The target is a sulfatase-modifying factor enzyme-like domain-containing protein from Actinomycetes.

Target sequence: MVDVPAGRALIGTPDGEVDELHRDAEQFGVQRSWVQKECPRHPVQLAAFRLAVYPVTNAEYAVFLADTGHNELPSGWSYGRFAPSAANHPVHTVTADSADAYAAWLSGRTGRRFRLPTEQEWEYAAGGPEGPRYPWGGDWRAEAANTLESGLLMTSPVGVFPQGRAWCGALDLAGNVEEYTSSTYRPYPGGELVEDDLYLRMGAYRIARGGAFNRFRDLARCQRRHGPYPRSLYAMGFRLAEDVPPHGEG

Starting nanobody, numbered sequentially: EVQLVESGGGVVQPGGSLRLSCAASGFTYSPPMVYWYRQAAGIERELIASILSADDINYVDSVKGRFTISRDNSENTMYLQMNSLRAEDTGLYYCAAAYLVRDGPGAVFDPYWGQGTLVTVSS

Predicted starting complex, target first:
């Protein structure tokens, strides 16, 4: 776990940047309206919290399944199993409800208060107070994240992209797997509801962040808002957050 | 079910040229992203060239100016033209292709791998 200090986060994307961001991403099939979900940029006051350095791994998730008998397996596991070489890769092809169940189980097992981060907490952990496009800054760096640009074409072991380290010390916030948050899609204050194909199919879906090994760099921007995909091809995983006892703001 | 088969490897003298082919079989209806890798003995597989889009073609420094990645969508075949070959280019060469799955904000691509073709540059 890393400590994320309390602070004033700048969440989302300024309206004036939408055209540039869309132009940069249209080669990947991104529609302008998908970028508009990120608007407007707005301040949010966040309390201090802790965030896992890595997404939850296959090995860690398997302990949860064995301990609880949880009946929803990752749909990407063959015969209910992951390859031994992938034990330290992030678990994916899980549902947001299963991620919540994992956090509740681990909380009960340890006496700690684990949960999924909110989308605002996730974005602040990834970008910090200044809200750059990527955890490492404003410009794309192909060696910093496991996305389509890396050419790995599969998940990687957690934390093997040190150049992708966020200001708070967390790794893999960009790329590898998309990560569920506890937040449900709603327009930001002063924003408009975007009724894209995802919304029309899923309704008020659980927000996911960070992009994945099978997505382009545009989805790895700190501000991109995404949601669950109903097909087994998607690499949706999660990481844990933890409440910090009230004691002072950093 | 997409299957990729590399060909065109062989033995060549330093300074020579080879053209590797990667033929896709099965059904495809859109141009894929194309990747070429090499793997020398005892070393991890290295990405050396890629086509991510018409405007996004990349090479590692060690092959820039000598290797050219291309594709022929009508033949469902991807190529790597290798010129001015050096002894350090010896290795097993793999192609990979990632095909668009139509869905959501940001494209999701389904990857496929070839089996590899051996290139030996005799010193």
């Amino acid at each position: 776990m890393v400590d994320v200090p309390a602070g004033r986060a700048l969440i989302g994307t300024p309206d004036g940047e939408v055209d540039e961001l869309h132009r940069d991403a249209e080669q990947f099939g991104v529609q302008r309206s998908w970028v508009q979900k990120e608007c407007p940029r707005h301040p949010v006051q966040l309390a201090a919290f802790r965030l896992a350095v890595y997404p939850v791994t296959n090995a860690e998730y398997a302990v949860f399944l064995a301990d609880t008998g949880h009946n929803e397996l990752p749909s990407g596991w063959s015969y209910g199993r992951f390859a031994p070489s992938a034990a330290n890769h992030p678990v994916h092809t899980v549902t947001a409800d299963s991620a919540d169940a994992y956090a509740a189980w681990l909380s009960g097992r340890t006496g700690r208060r684990f949960r999924l981060p909110t989308e605002q907490e996730w974005e602040y952990a990834a970008g910090g107070p200044e809200g750059p496009r990527y955890p490492w800054g404003g410009d794309w760096r192909a060696e910093a994240a496991n996305t389509l640009e890396s050419g790995l074409l599969m998940t990687s072991p957690v934390g093997v992209f040190p150049q992708g380290r966020a200001w708070c010390g967390a790794l893999d916030l960009a790329g590898n797997v998309e990560e569920y948050t506890s937040s449900t899609y709603r327009p930001y204050p002063g924003g408009e509801l975007v009724e894209d194909d995802l919304y029309l199919r899923m309704g008020a879906y659980r927000i996911a962040r960070g992009g994945a090994f099978n997505r382009f760099r545009d989805l790895a921007r700190c501000q991109r808002r995404h949601g669950p995909y109903p097909r087994s091809l998607y690499a949706m995983g999660f990481r844990l957050a933890e409440d910090v006892p009230p004691h002072g703001e950093g | 079910e997409v299957q990729l088969v590399e060909s065109g490897g062989g033995v060549v003298q330093p300074g020579g040229s080879l053209r590797l082919s990667c033929a896709a079989s099965g059904f495809t209806y859109s141009p894929p992203m194309v990747y070429w890798y090499r793997q020398a003995a005892g070393i991890e597989r290295e990405l050396i060239a890629s086509i991510l889009s018409a405007d996004d073609i990349n090479y590692v420094d060690s092959v820039k100016g000598r290797f050219t990645i291309s594709r022929d969508n009508s033949e469902n075949t991807m190529y790597l033209q290798m010129n001015s070959l050096r002894a350090e280019d010896t290795g097993l060469y793999y192609c990979a292709a990632a095909y668009l799955v139509r869905d959501g904000p940001g494209a999701v691509f389904d990857p496929y791998w070839g089996q590899g073709t051996l290139v030996t540059v005799s010193s």

All structures and changes in binding described here are computed, not measured.

## Trial 1

D103E and F109A alter the binder's CDR3, where Asp103 has no steady contact and Phe109 rests against target Leu148 and Phe216. Modelled with the target, the variant appears a weaker binder. No reliable pose emerges, possibly because alanine leaves this hydrophobic patch uncovered. The starting design remains the template, the best design so far.

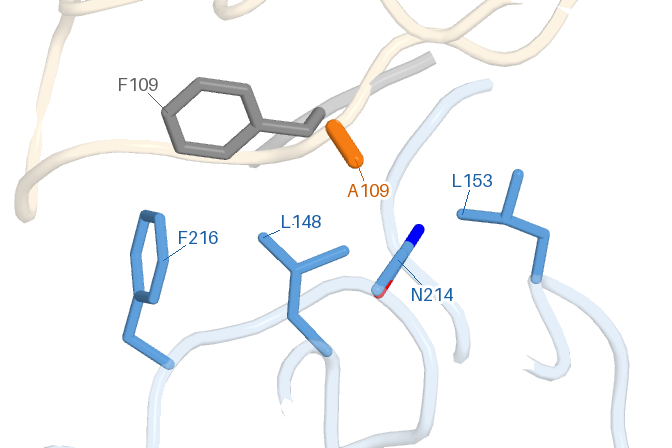
F109A near target Leu148 and Phe216, with the old side chain gray, the new orange and target residues blue. Here and below, any dashes link polar atoms that lie close in one sampled model; the discussion ignores those that don't recur across predictions.

## Trial 2

Y35E replaces a tyrosine that hydrogen-bonds to the target's Leu148 backbone and touches its Gly151 and Leu153; P111Y replaces a proline also on Leu153. Predicted affinity worsens sharply. The pose is unresolved, but a carboxylate probably suits this nonpolar surface poorly.

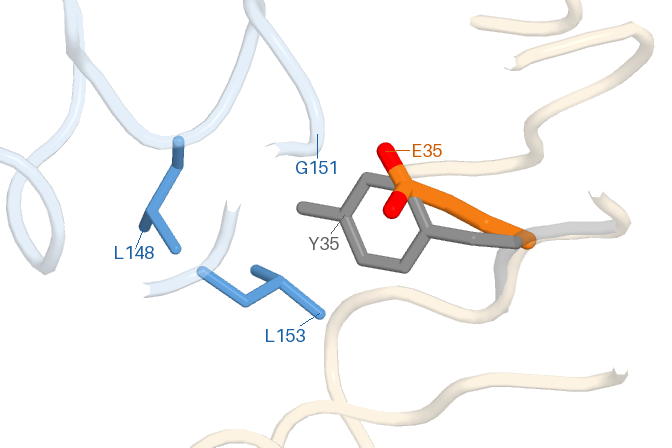
Y35E, overlaid on the template's pose, near target Leu148, Gly151 and Leu153.

## Trial 3

P32A changes a CDR1 proline without steady contacts, and L52A shortens a CDR2 leucine lying against target Glu149. The prediction is better binding, and the variant becomes the template. Ala32 meets target Phe216, while Ala52 grazes target Gln27. Either the new hydrophobic contact or reduced bulk beside the glutamate may help.

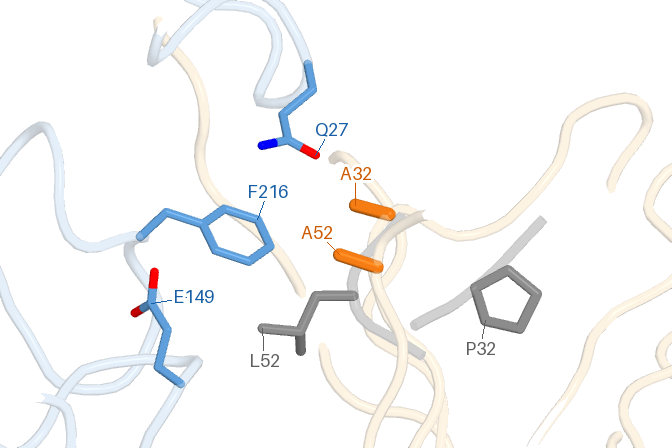
P32A and L52A with target Gln27, Glu149 and Phe216.

## Trial 4

P105I and G106W alter CDR3. Pro105 touches target Tyr229 and hydrogen-bonds through its backbone to target Tyr234; Gly106 skims target Trp34, Arg215 and Tyr234. With both substitutions, expected affinity is much lower. No dependable pose results; the loop may need proline's rigidity or glycine's small size.

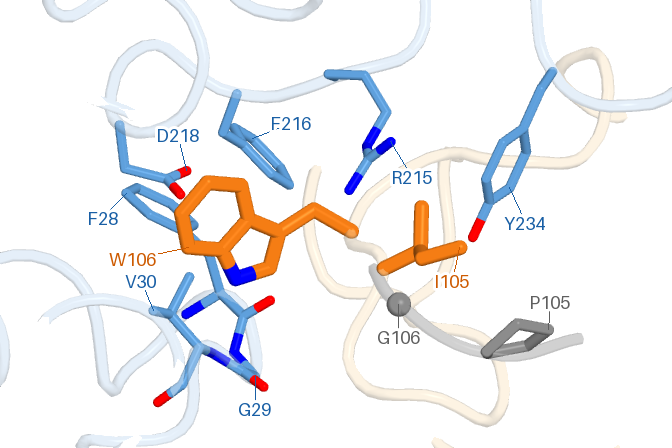
P105I and G106W, overlaid on the template's pose, near target Arg215, Phe216 and Tyr234.

## Trial 5

S53R lengthens a serine just reaching target Gln27, and P111L replaces the proline on target Leu153. The modelled variant appears a stronger binder and becomes the template. Arg53 lies against Gln27, perhaps benefiting from its reach, while Leu111 keeps the Leu153 contact. Binder Phe109 also gains target Phe28, which may contribute.

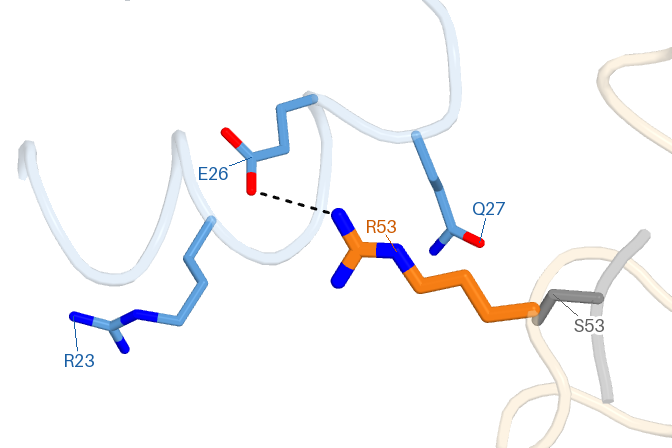
S53R with target Arg23, Glu26 and Gln27.

## Trial 6

A107L changes an alanine whose backbone hydrogen-bonds to target Arg215; F109R removes the ring contacting target Phe28, Leu148 and Phe216. Computed affinity falls steeply. Leu107 touches target Gly29 instead, and Arg109 retains only Leu148. A charged side chain is probably a poor replacement among these aromatic rings.

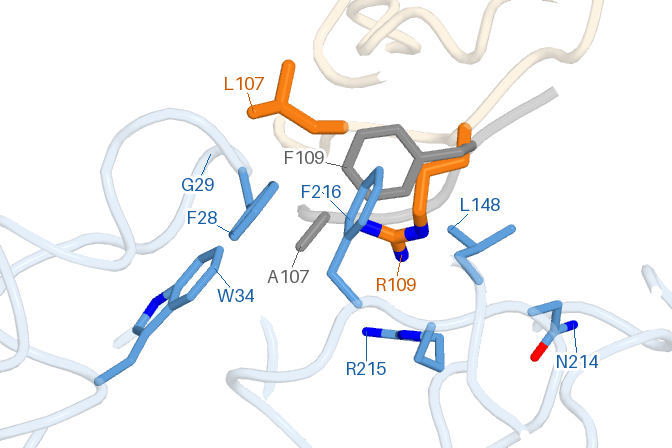
A107L and F109R with target Phe28, Gly29, Leu148, Arg215 and Phe216.

## Trial 7

D56K reverses a charge paired with target Arg217, while G106V enlarges the glycine skimming target Trp34, Asp197, Arg215 and Tyr234. The prediction is far worse binding. Without a trustworthy pose, charge repulsion and loop crowding both remain plausible causes.

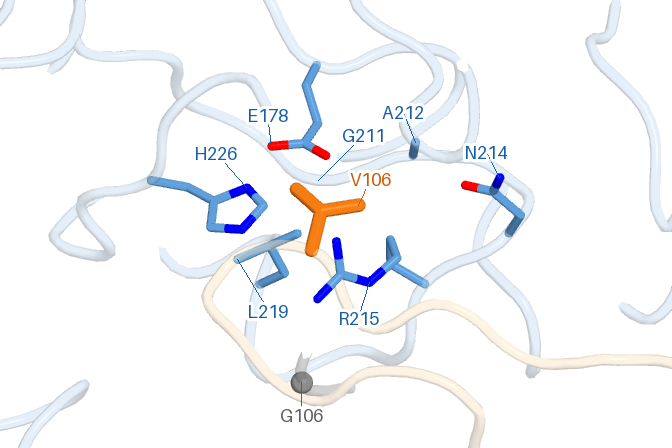
G106V, overlaid on the template's pose, near target Asn214, Arg215 and His226.

## Trial 8

R53E reverses the charge lying against target Gln27, and F109L replaces the ring on target Phe28, Leu148 and Phe216. Once both are present, expected affinity is much lower. The binder cannot be placed reliably. Leucine may cover the patch inadequately, or nearby target acids may repel glutamate.

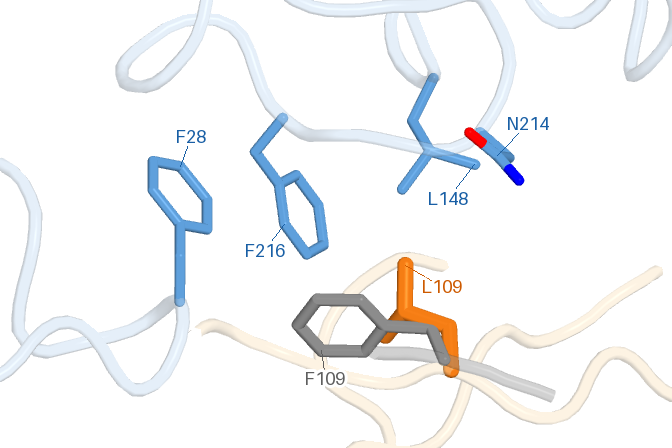
F109L with target Phe28, Leu148 and Phe216.

## Trial 9

G104V adds a side chain where glycine has no steady contact, and L111P restores proline against target Leu153. In the model, the variant appears a stronger binder, and both substitutions carry forward. Val104 nestles among target Tyr229, Arg231, Leu233 and Tyr234, while Pro111 holds Leu153. The added nonpolar packing is the likelier cause, although neither substitution is tested alone.

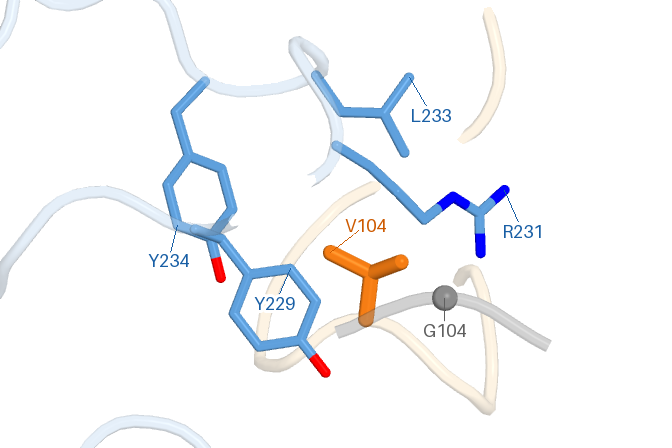
G104V with target Tyr229, Arg231, Leu233 and Tyr234.

## Trial 10

Y35G removes the tyrosine on target Leu148, Gly151 and Leu153; L100D replaces a leucine against target Phe28. Predicted affinity worsens greatly. No convincing pose forms, plausibly because both substitutions remove hydrophobic cover and one also sacrifices a hydrogen bond.

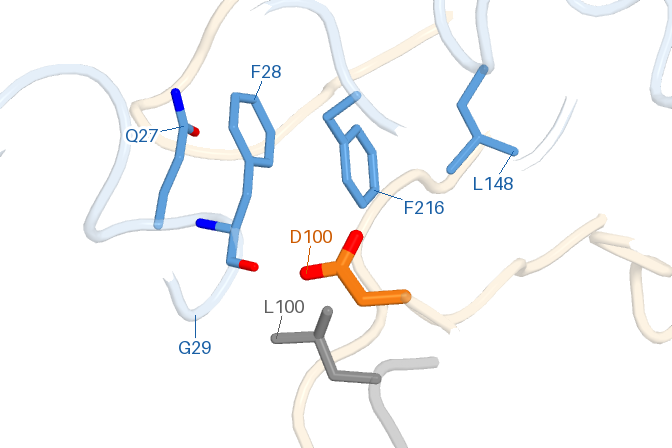
L100D, overlaid on the template's pose, near target Phe28, Leu148 and Phe216.

## Trial 11

R53S shortens the arginine that contacts target Gln27 and hydrogen-bonds to it through the backbone; A54D changes an alanine without steady contacts. The prediction is worse binding. Ser53 bonds to the Gln27 backbone and Asp54 abuts target Phe28, but binder Asp56 loses target Gln27 and Arg217. That loss, or placing an acid against a ring, may explain the decline.

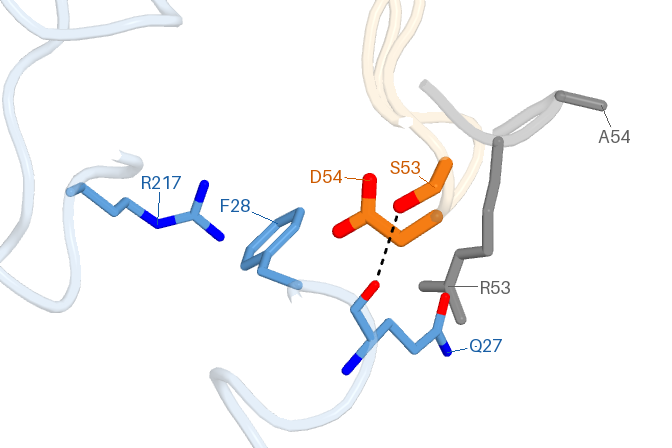
R53S and A54D near target Gln27, Phe28 and Arg217, with the template overlaid on the new pose.

## Trial 12

D103E lengthens an aspartate now salt-bridged to target Arg231, and P111M replaces the proline on target Leu153. With both in place, expected affinity is about unchanged, and the template stays. Glu103 has no steady partner, while Met111 keeps Leu153. Gains elsewhere, including a salt bridge from binder Arg53 to target Asp24, may offset the lost pairing.

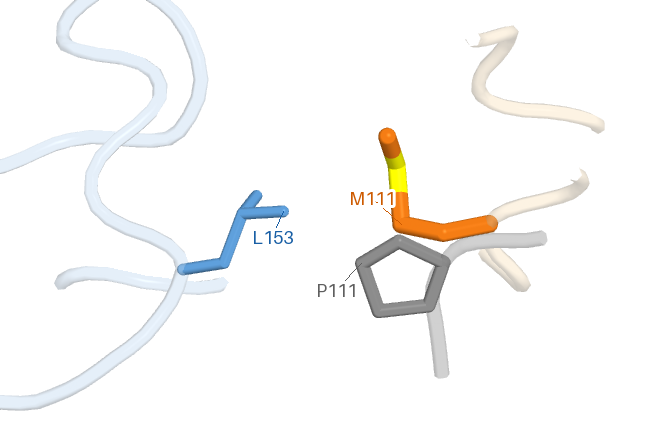
P111M with target Leu153.

## Trial 13

A32I enlarges the alanine on target Phe216; P105I replaces the proline engaging target Trp34, Asp197, Tyr229 and Tyr234. The modelled variant appears a much weaker binder. Ile32 adds target Phe28, and Ile105 touches target Leu198 and Tyr229 without the Tyr234 hydrogen bond. CDR2 also loses hydrogen bonds to target Gln27, suggesting that extra bulk disturbs the fit.

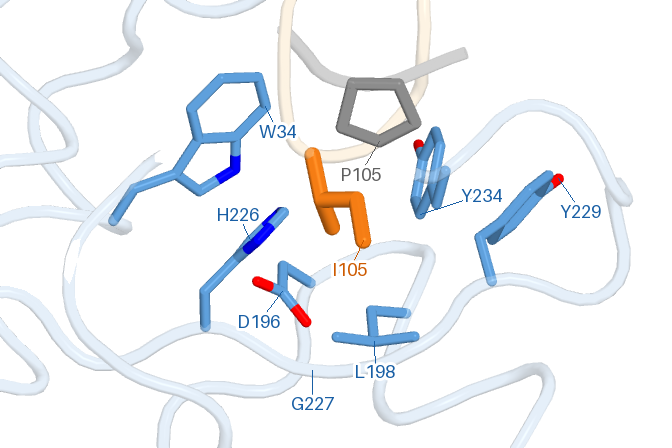
P105I with target Trp34, Leu198, Tyr229 and Tyr234.

## Trial 14

G106E and A107Y enlarge a glycine grazing target Trp34 and Arg215 and an alanine on target Leu233. Computed affinity drops sharply. Glu106 forms salt bridges with target Arg215 and Arg224, and Tyr107 reaches target Phe28, Gly29 and Phe216. However, the binder shifts and sheds CDR1 and CDR2 contacts, which apparently outweighs these gains.

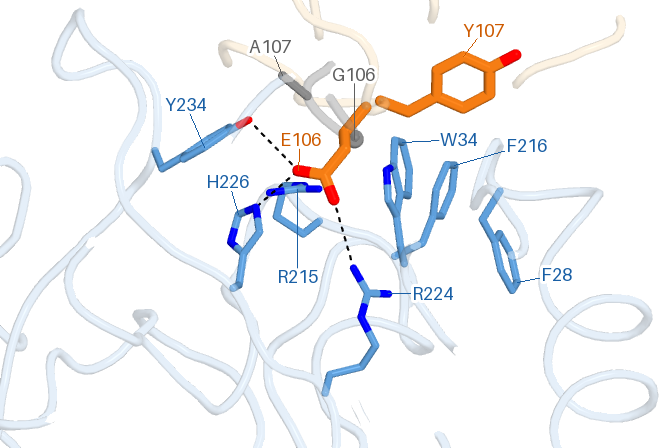
G106E and A107Y with target Phe28, Arg215, Phe216 and Arg224.

## Trial 15

D56V removes the carboxylate bonded to target Gln27 and Arg217, and L100V shortens the leucine on target Phe28. The prediction is far worse binding. In a shifted pose, Val56 only brushes Gln27 and Val100 has no steady contact. Valine likely lacks the charge for one site and the reach for the other.

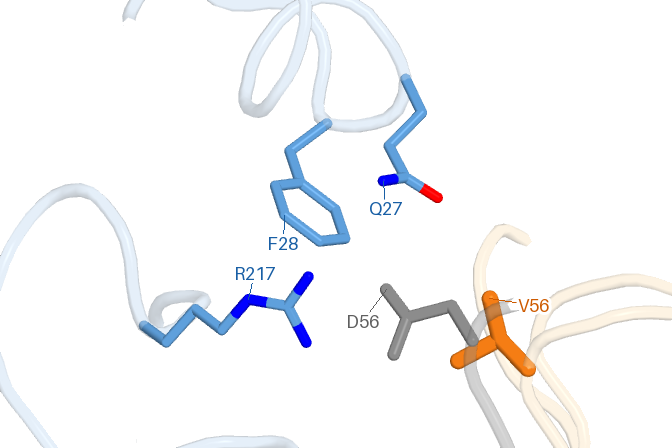
D56V with target Gln27, Phe28 and Arg217.

## Trial 16

R53K replaces the arginine on target Gln27, and D103I removes the partner of target Arg231. Once both are introduced, expected affinity is much lower. No reliable pose explains this, and the salt bridge alone seems an insufficient reason, since its loss is tolerated in trial 12.

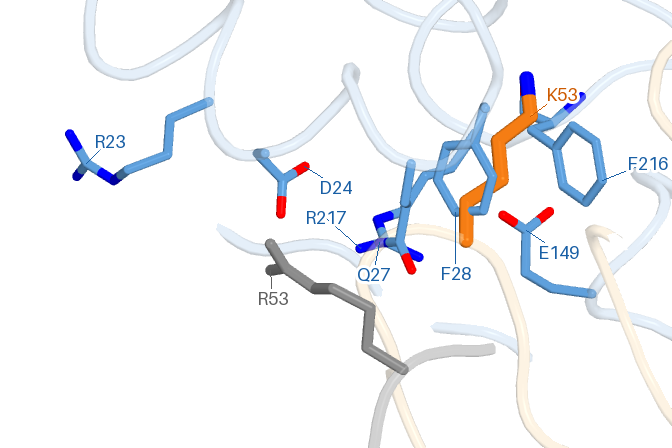
R53K, overlaid on the template's pose, near target Asp24, Gln27 and Phe28.

## What the predictions favor

The best design is the trial 9 variant, which carries P32A, L52A, S53R and G104V and is predicted to bind far better than the start.

Final sequence: EVQLVESGGGVVQPGGSLRLSCAASGFTYSPAMVYWYRQAAGIERELIASIARADDINYVDSVKGRFTISRDNSENTMYLQMNSLRAEDTGLYYCAAAYLVRDVPGAVFDPYWGQGTLVTVSS

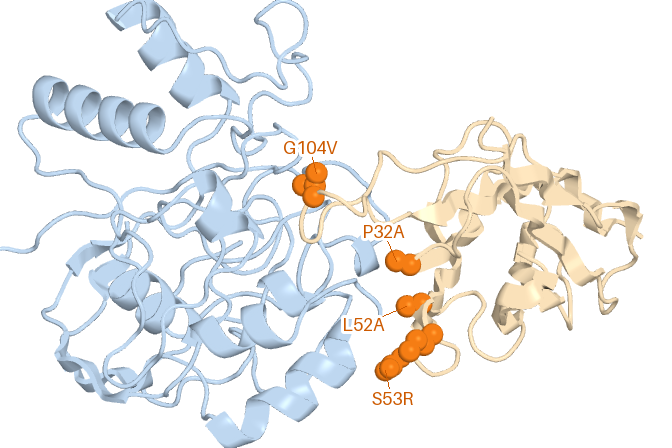
The final complex, with the target pale blue, the binder pale orange and side chains differing from the start as orange spheres.

Because substitutions come in pairs, individual preferences are inferred. The predictions favor hydrophobic cover of target Phe28, Leu148, Leu153 and Phe216, supplied by binder Ala32, Met33, Tyr35, Ala52, Leu100, Val108 and Trp113. Binder position 111 accepts proline, leucine or methionine. Binder Tyr35 and Tyr37 add hydrogen bonds to the target backbone.

In CDR2, they favor Arg53 against target Gln27 and acidic Asp56 opposite target Arg217. In CDR3, they favor compact, nonpolar Val104 and Pro105 against the target surface around Tyr229 and Tyr234, followed by small Gly106 and Ala107.

Changes to avoid in the binder are bulk at positions 105 to 107, loss of the acid at 56, and charge at 35, 100 or 109. Phe109 seems worth retaining although it has no steady contact in the final model, since every variant replacing it fares worse. Extra local contacts bring no predicted benefit when they displace the rest of the interface.